Designing a nanobody against anti-sigma B factor antagonist

The target is anti-sigma B factor antagonist.

Target sequence: MQDLHACNLQRWGLATLSNMLEQPLTHSFTDGKSAGTTILKLVGPLTLSTMFGFQNEFRAKTPQVMIVDLSESPYMDSAGLGLLMNYYVSAESHGRKLLLAGANERITAVMQMTKVDKILKNFPAVDAAEASL

Starting nanobody, numbered sequentially along the chain: QVQLVESGGGMVQPGGSLRLSCAASGFTFSSLLMSWVRRAPGKGPEWVSYIDTLVDIIDYADSVKGRFTISRDNAKNTLYLQMNSLKPEDTALYYCARSGLGEGFGWEIIWGQGTQVTVSS

Predicted structure:
Amino acid sequence: MQDLHACNLQRWGLATLSNMLEQPLTHSFTDGKSAGTTILKLVGPLTLSTMFGFQNEFRAKTPQVMIVDLSESPYMDSAGLGLLMNYYVSAESHGRKLLLAGANERITAVMQMTKVDKILKNFPAVDAAEASL
Amino acid sequence: QVQLVESGGGMVQPGGSLRLSCAASGFTFSSLLMSWVRRAPGKGPEWVSYIDTLVDIIDYADSVKGRFTISRDNAKNTLYLQMNSLKPEDTALYYCARSGLGEGFGWEIIWGQGTQVTVSS
Repeated sequence: MQDLHACNLQRWGLATLSNMLEQPLTHSFTDGKSAGTTILKLVGPLTLSTMFGFQNEFRAKTPQVMIVDLSESPYMDSAGLGLLMNYYVSAESHGRKLLLAGANERITAVMQMTKVDKILKNFPAVDAAEASL
Repeated sequence: QVQLVESGGGMVQPGGSLRLSCAASGFTFSSLLMSWVRRAPGKGPEWVSYIDTLVDIIDYADSVKGRFTISRDNAKNTLYLQMNSLKPEDTALYYCARSGLGEGFGWEIIWGQGTQVTVSS
């Protein structure tokens, strides 16, 4: 029973996320200063209920470097963190990079509690993240 | 082996109440995001509510806000959904779901078998 449901459960998970109510998260993609760099700016919290509207677009973007600007994101939950970690794992397997910028104390606390801070680099601002390249 | 078993469904008249339970085993219950999802006849899955104890967040679909309450009892490894003021449109198969980071930091979703709720006169 559970083995047969594993594939269906992943499909239902995607459908569940697609059925979530519109939430106060907006996003934009812009080019960074370095070639091959894309900046994703998030305005609002990154949570299970808010990430639904952009997650497929995010996963499909494959620049050499993705910088996620969290300077206007007040918090995230474990689902939001999972989205970033899934992107990181995929990017690293293809020689690409994911960097974070501007995460506040609430977000960095979540990363520390989950040990994701040992994996994902958070810079004070986008300019600092770009300078590290 | 991860298992989620829902119970507490049944037939109830409009305006009635039911309390659904989801017994969880095979993983650490307190470290995961847990949710309720429902599927009405002839429709796709609809998210109902979730609770994330890592960051102390609870949220609900607009269609159930003020009527449904999600909670969890970590000592019993059980997730609950208290459903009040039930309406015929709440008729559905209700699933408990575990979602969040797995051991490889990938997003995982595990479902139970569901419990039927039928609201009719």

All structures and outcomes described here are computed predictions of the interface, not measurements.

The first design makes two mutations in the binder's CDR2, L54P and D59S. Its parent, the starting nanobody, has no reliable docked position, so the contacts of Leu54 and Asp59 are unknown. Is the variant a tighter or a looser binder?

Prediction: Looser. It cannot be placed reliably either, so no contacts explain the result. Both mutations are dropped.

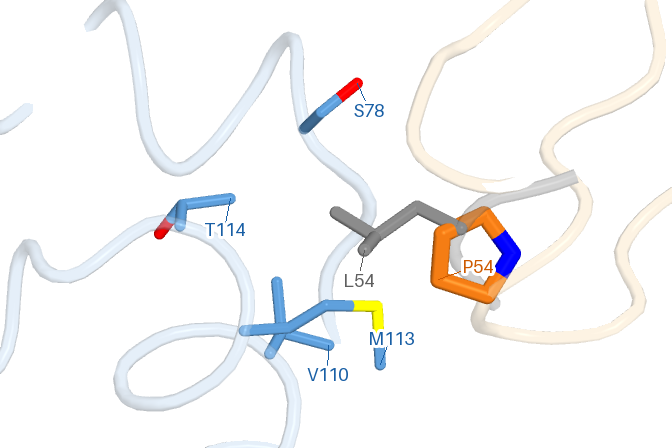
L54P near target Ser78, Val110, Met113 and Thr114, with the old side chain gray, the new one orange and target residues blue. Throughout, dashed lines are the polar contacts of just the one model drawn; the text follows the consensus of the predictions, so the two can differ.

V55T replaces Val55 in CDR2, whose contacts are likewise unknown. Does the binder become less sticky toward the target?

Prediction: No, it becomes far stickier. The binder now takes up a defined position, with Thr55 just grazing target Met76, Asp77 and Val110. Threonine resembles valine in shape but trades a methyl for a hydroxyl, which may better suit this partly polar spot. This design becomes the parent.

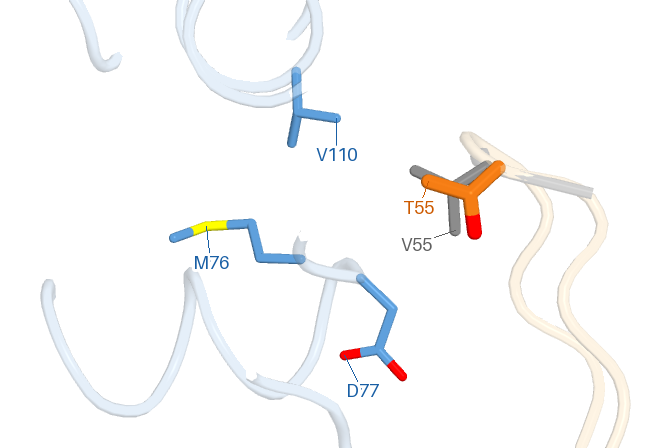
V55T beside target Met76, Asp77 and Val110.

L101F and G102N alter CDR3. Binder Leu101 rests against target Met85 and Thr114, while binder Gly102 has no lasting contact. Does the pair weaken the interaction?

Prediction: No, the interaction tightens. Phe101 keeps both contacts and adds target Leu81, Gly82 and Val116. Asn102 finds no partner, and binder Ile109 leaves target Gln10. The larger ring probably fills a mostly hydrophobic patch more completely, although neither mutation is tested alone. Both are carried forward.

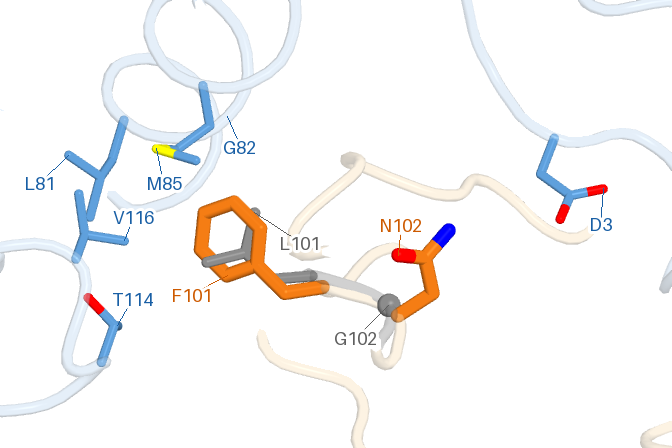
L101F and G102N with target Leu81, Gly82, Met85, Thr114 and Val116.

Y50R replaces Tyr50 in CDR2, which lies against target Leu48 and hydrogen-bonds to target Asp77. Is complex formation favoured or disfavoured?

Prediction: Strongly disfavoured. The binder no longer docks reliably. Arginine might seem a good partner for an aspartate, but it probably cannot reproduce tyrosine's combination of flat packing surface and well-placed hydroxyl. Tyr50 stays.

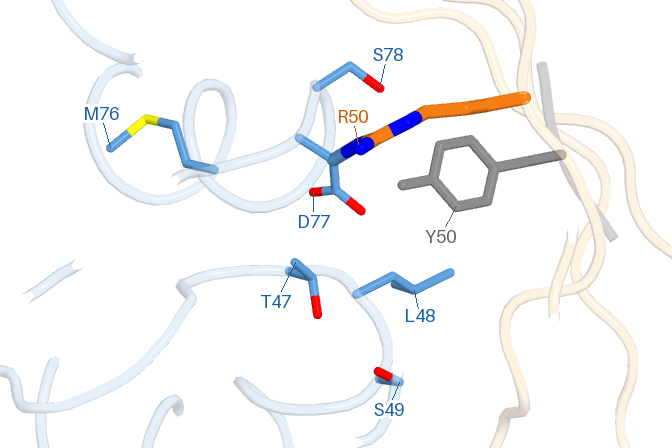
Y50R with target Leu48, Ser49 and Asp77.

L54I comes with E108H. In CDR2, Leu54 touches target Val110, Met113 and Thr114; in CDR3, Glu108 has no regular partner. Claim: this variant and the parent bind about equally. True or false?

Prediction: False; the variant binds worse. Ile54 retains only target Met113, while His108 touches and hydrogen-bonds to target Gln2. The binder shifts, bringing its Asp52 near the similarly charged target Asp77. Isoleucine branches closer to the backbone and may fit less well than leucine, but the two mutations' effects cannot be separated. Neither is kept.

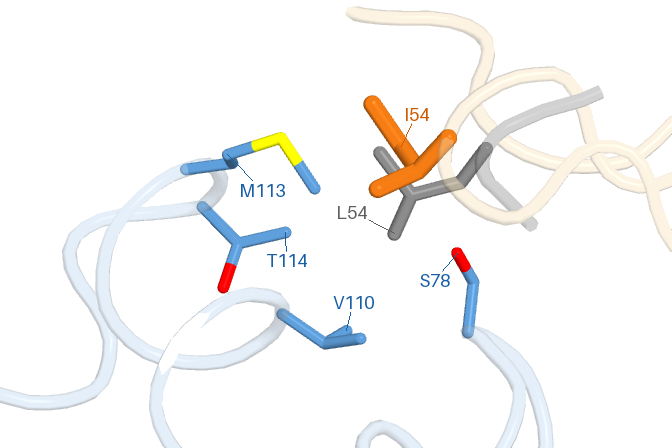
L54I with target Ser78, Val110, Met113 and Thr114.

L54I is now paired with I109L. Binder Leu54 has the same three contacts, and Ile109 in CDR3 has no persistent ones. Relative to the parent, is this variant a tighter or a looser binder?

Prediction: Much looser. No dependable binding position emerges. Both designs containing Ile54 lose ground, which casts suspicion on that mutation, though their different severity suggests the accompanying mutations matter too. The parent stands.

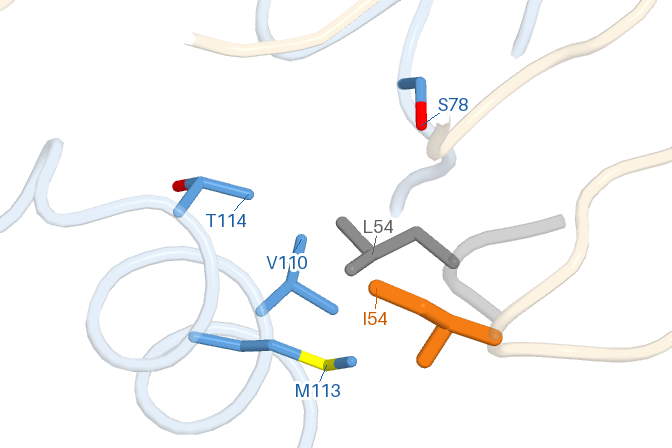
L54I near target Ser78, Val110, Met113 and Thr114.

W107L changes Trp107 in CDR3, which covers target Ser78, Ala79 and Gly82 and hydrogen-bonds through its backbone to target Asn86. Does the binder become less sticky?

Prediction: Yes, far less sticky. The complex loses its defined arrangement. These small target residues probably leave a shallow surface on the helix that a broad indole ring can cover and leucine cannot. Trp107 is retained.

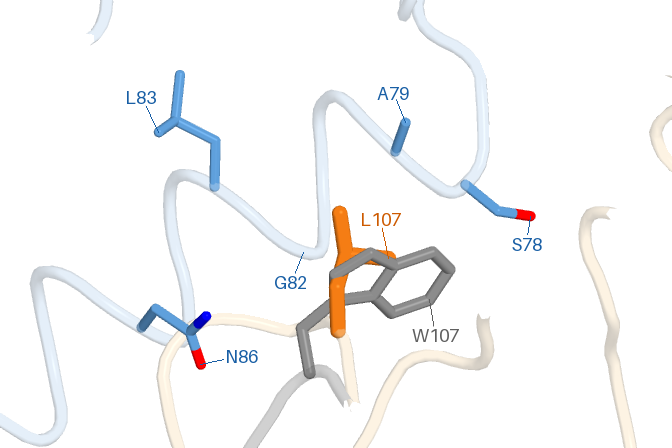
W107L laid onto the parent's pose, with target Ser78, Ala79, Gly82, Leu83 and Asn86.

S30D puts a negative charge in CDR1, where Ser30 makes no consistent contact with the target. Does it weaken the interaction?

Prediction: Yes, it weakens the interaction. Asp30 has no partner either, but the binder moves. Its Thr55 settles against target Val110 as its Leu54 loses that contact, and its Ile57 meets target Asp77. Binder Asp52 also nears the negative charge of target Asp77. The cost appears indirect, and these contacts do not single out a cause. Ser30 stays.

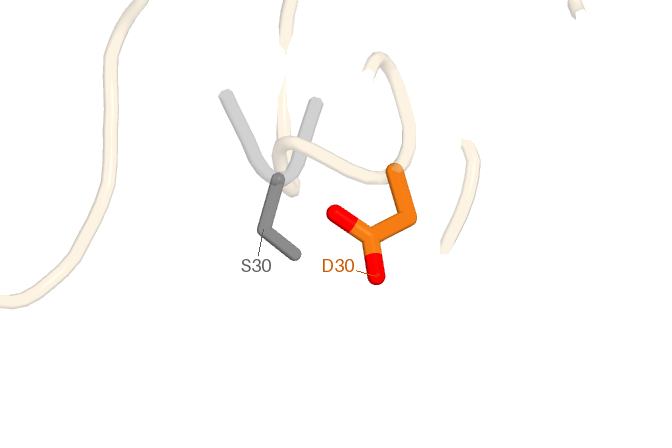
S30D, with no target residue close enough to draw.

D52L and L54N both change CDR2. Binder Asp52 sits against target Asp77 and Ser78, hydrogen-bonding to the serine's backbone and side chain. Binder Leu54 touches target Val110, Met113 and Thr114. Is complex formation favoured or disfavoured?

Prediction: Strongly disfavoured. The variant has no credible docked position. A leucine side chain cannot make the aspartate's hydrogen bonds, and asparagine is a poor match for a largely nonpolar patch, so either mutation or both could be responsible. Both are discarded.

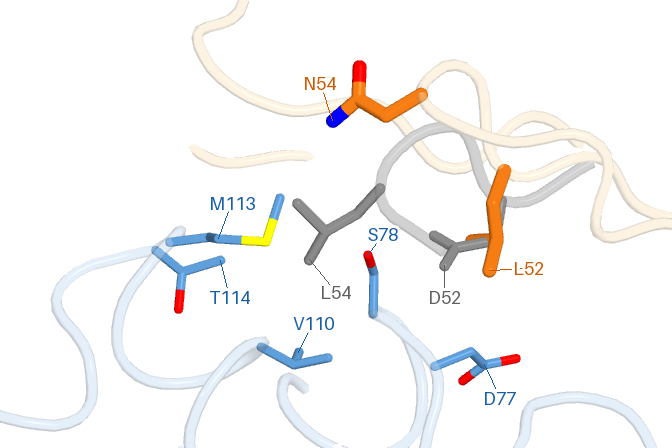
D52L and L54N laid onto the parent's pose, with target Asp77, Ser78, Val110, Met113 and Thr114.

G106I adds a side chain in CDR3, where Gly106 only brushes target Asn86. Claim: this variant and the parent bind about equally. True or false?

Prediction: False; the variant binds better. Ile106 reaches target Val89, and the binder shifts so that its Lys65 forms a salt bridge with target Glu22. These gains may outweigh the apparent costs: binder Asp52 and Asp59 approach the like charges of target Asp77 and Glu22, respectively, and binder Leu54 loses target Val110. This design becomes the parent.

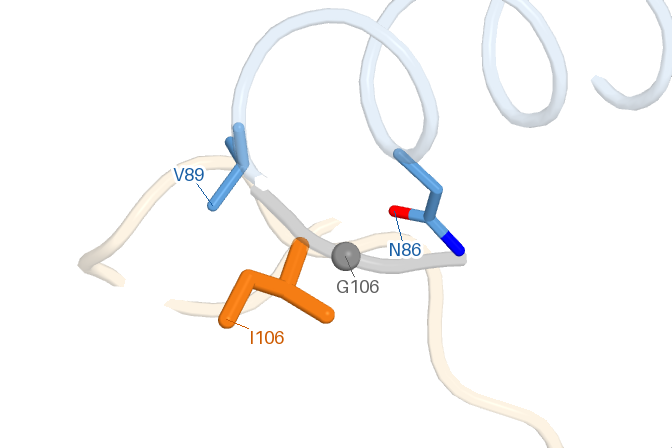
G106I beside target Asn86 and Val89.

D59I comes with F101I. Binder Asp59 hydrogen-bonds to target Ser49 and lies near target Glu22, while binder Phe101 nestles among target Leu81, Gly82, Met85, Thr114 and Val116. Is the variant a tighter or a looser binder than the parent?

Prediction: Much looser. It cannot be docked with confidence. Any relief of charge repulsion is presumably outweighed by losing the hydrogen bond, the aromatic ring or both. The parent is unchanged.

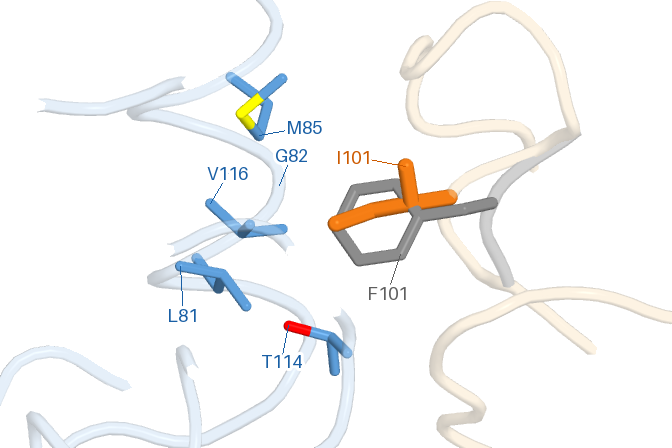
F101I with target Leu81, Gly82, Met85, Thr114 and Val116.

L32N and I109N make two binder side chains polar. Leu32 in CDR1 touches target Ser78, whereas Ile109 in CDR3 has no stable contact. Does the binder become less sticky?

Prediction: No, about equally sticky. Neither asparagine engages the target. As the binder shifts, its Leu33 loses packing against target Leu48, and its Asp52 against target Asp77. The contacts do not explain why these losses cost so little. The mutations are not adopted.

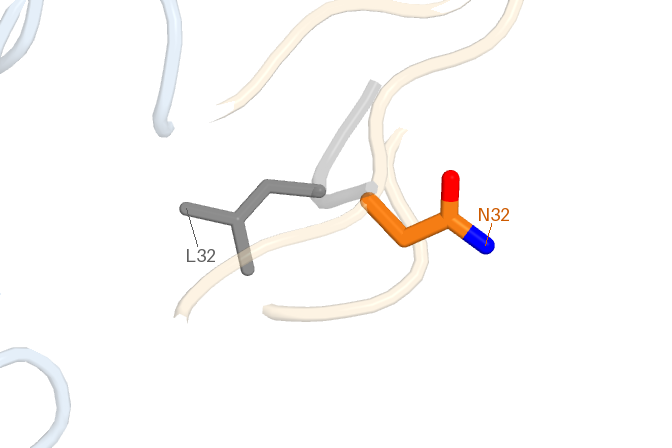
L32N, with the parent laid onto the new pose and no target residue close enough to draw.

M34E introduces a charge at Met34, a CDR1 residue with no regular target partner. Does it weaken the interaction?

Prediction: No, the interaction is essentially unaffected. Glu34 also stays out of the interface, which probably explains the tolerance. Binder Asp59 is no longer close to target Glu22, with no evident benefit. The parent keeps Met34.

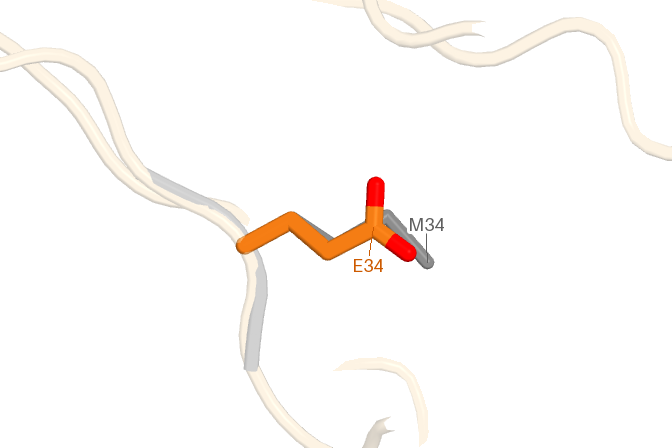
M34E, with the parent laid onto the new pose and no target residue within drawing range.

T53L replaces Thr53, which sits in CDR2 without a lasting target contact. Is complex formation favoured or disfavoured?

Prediction: Neither; formation is about the same. Leu53 makes no lasting contact either, so the extra hydrophobic surface probably goes unused. The parent stands.

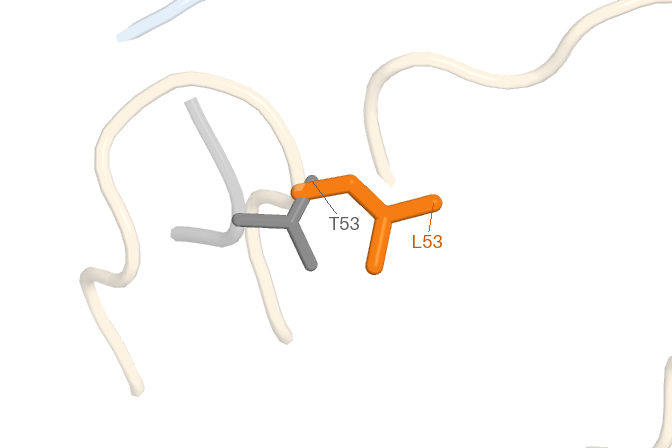
T53L, with no target residue near enough to show.

T53L is now combined with I109T. Neither Thr53 nor Ile109 of the binder consistently touches the target. Claim: this variant and the parent bind about equally. True or false?

Prediction: False; the variant binds better. The binder shifts, yet neither new residue gains a target partner, so direct contacts do not explain the improvement. Since T53L alone changes little, the result points to I109T, by itself or together with Leu53. Both mutations are kept.

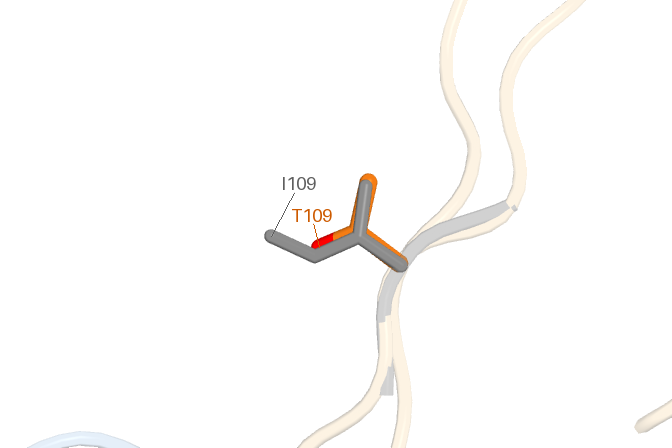
I109T, with the parent laid onto the new pose and no target residue near enough to show.

The best design overall carries T53L, V55T, L101F, G102N, G106I and I109T. It has a confidently modelled interface and is predicted to bind far better than the starting nanobody.

Final sequence: QVQLVESGGGMVQPGGSLRLSCAASGFTFSSLLMSWVRRAPGKGPEWVSYIDLLTDIIDYADSVKGRFTISRDNAKNTLYLQMNSLKPEDTALYYCARSGFNEGFIWETIWGQGTQVTVSS

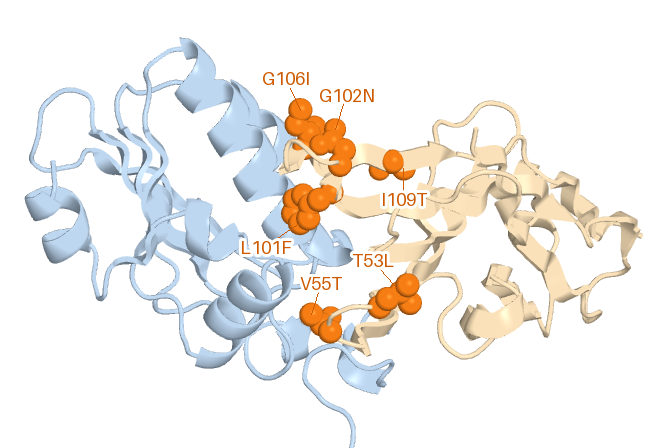
The final complex, with the target pale blue, the binder pale orange and side chains that differ from the start as orange spheres.

Against this target, the predictions favour large hydrophobic side chains in CDR3 lying across the target's helices. Binder Phe101 covers the patch around target Leu81, Met85 and Val116, and binder Trp107 spans target Ser78, Ala79 and Gly82. Binder Phe105, never mutated, meets target Met85, Lys115, Val116 and Ile119. Isoleucine is favoured over glycine at binder position 106, although its contact with target Val89 is not among those of the final model.

In CDR2, the predictions favour well-placed polar groups: Tyr50 hydrogen-bonding to target Asp77, Asp52 to target Ser78 and Asp59 to target Ser49, along with threonine rather than valine at position 55. Around them, binder Leu54 rests on target Met113, Ile57 on target Tyr75, Leu32 on target Ser78, Leu33 on target Leu48 and Ala79, and framework Trp47 on target Ser49.

The binder mutations most clearly disfavoured are Y50R, W107L and, less severely, S30D. Designs that replace Asp52, Leu54, Asp59 or Phe101 are also predicted to bind worse, so these residues are best preserved, though that evidence comes only from paired mutations.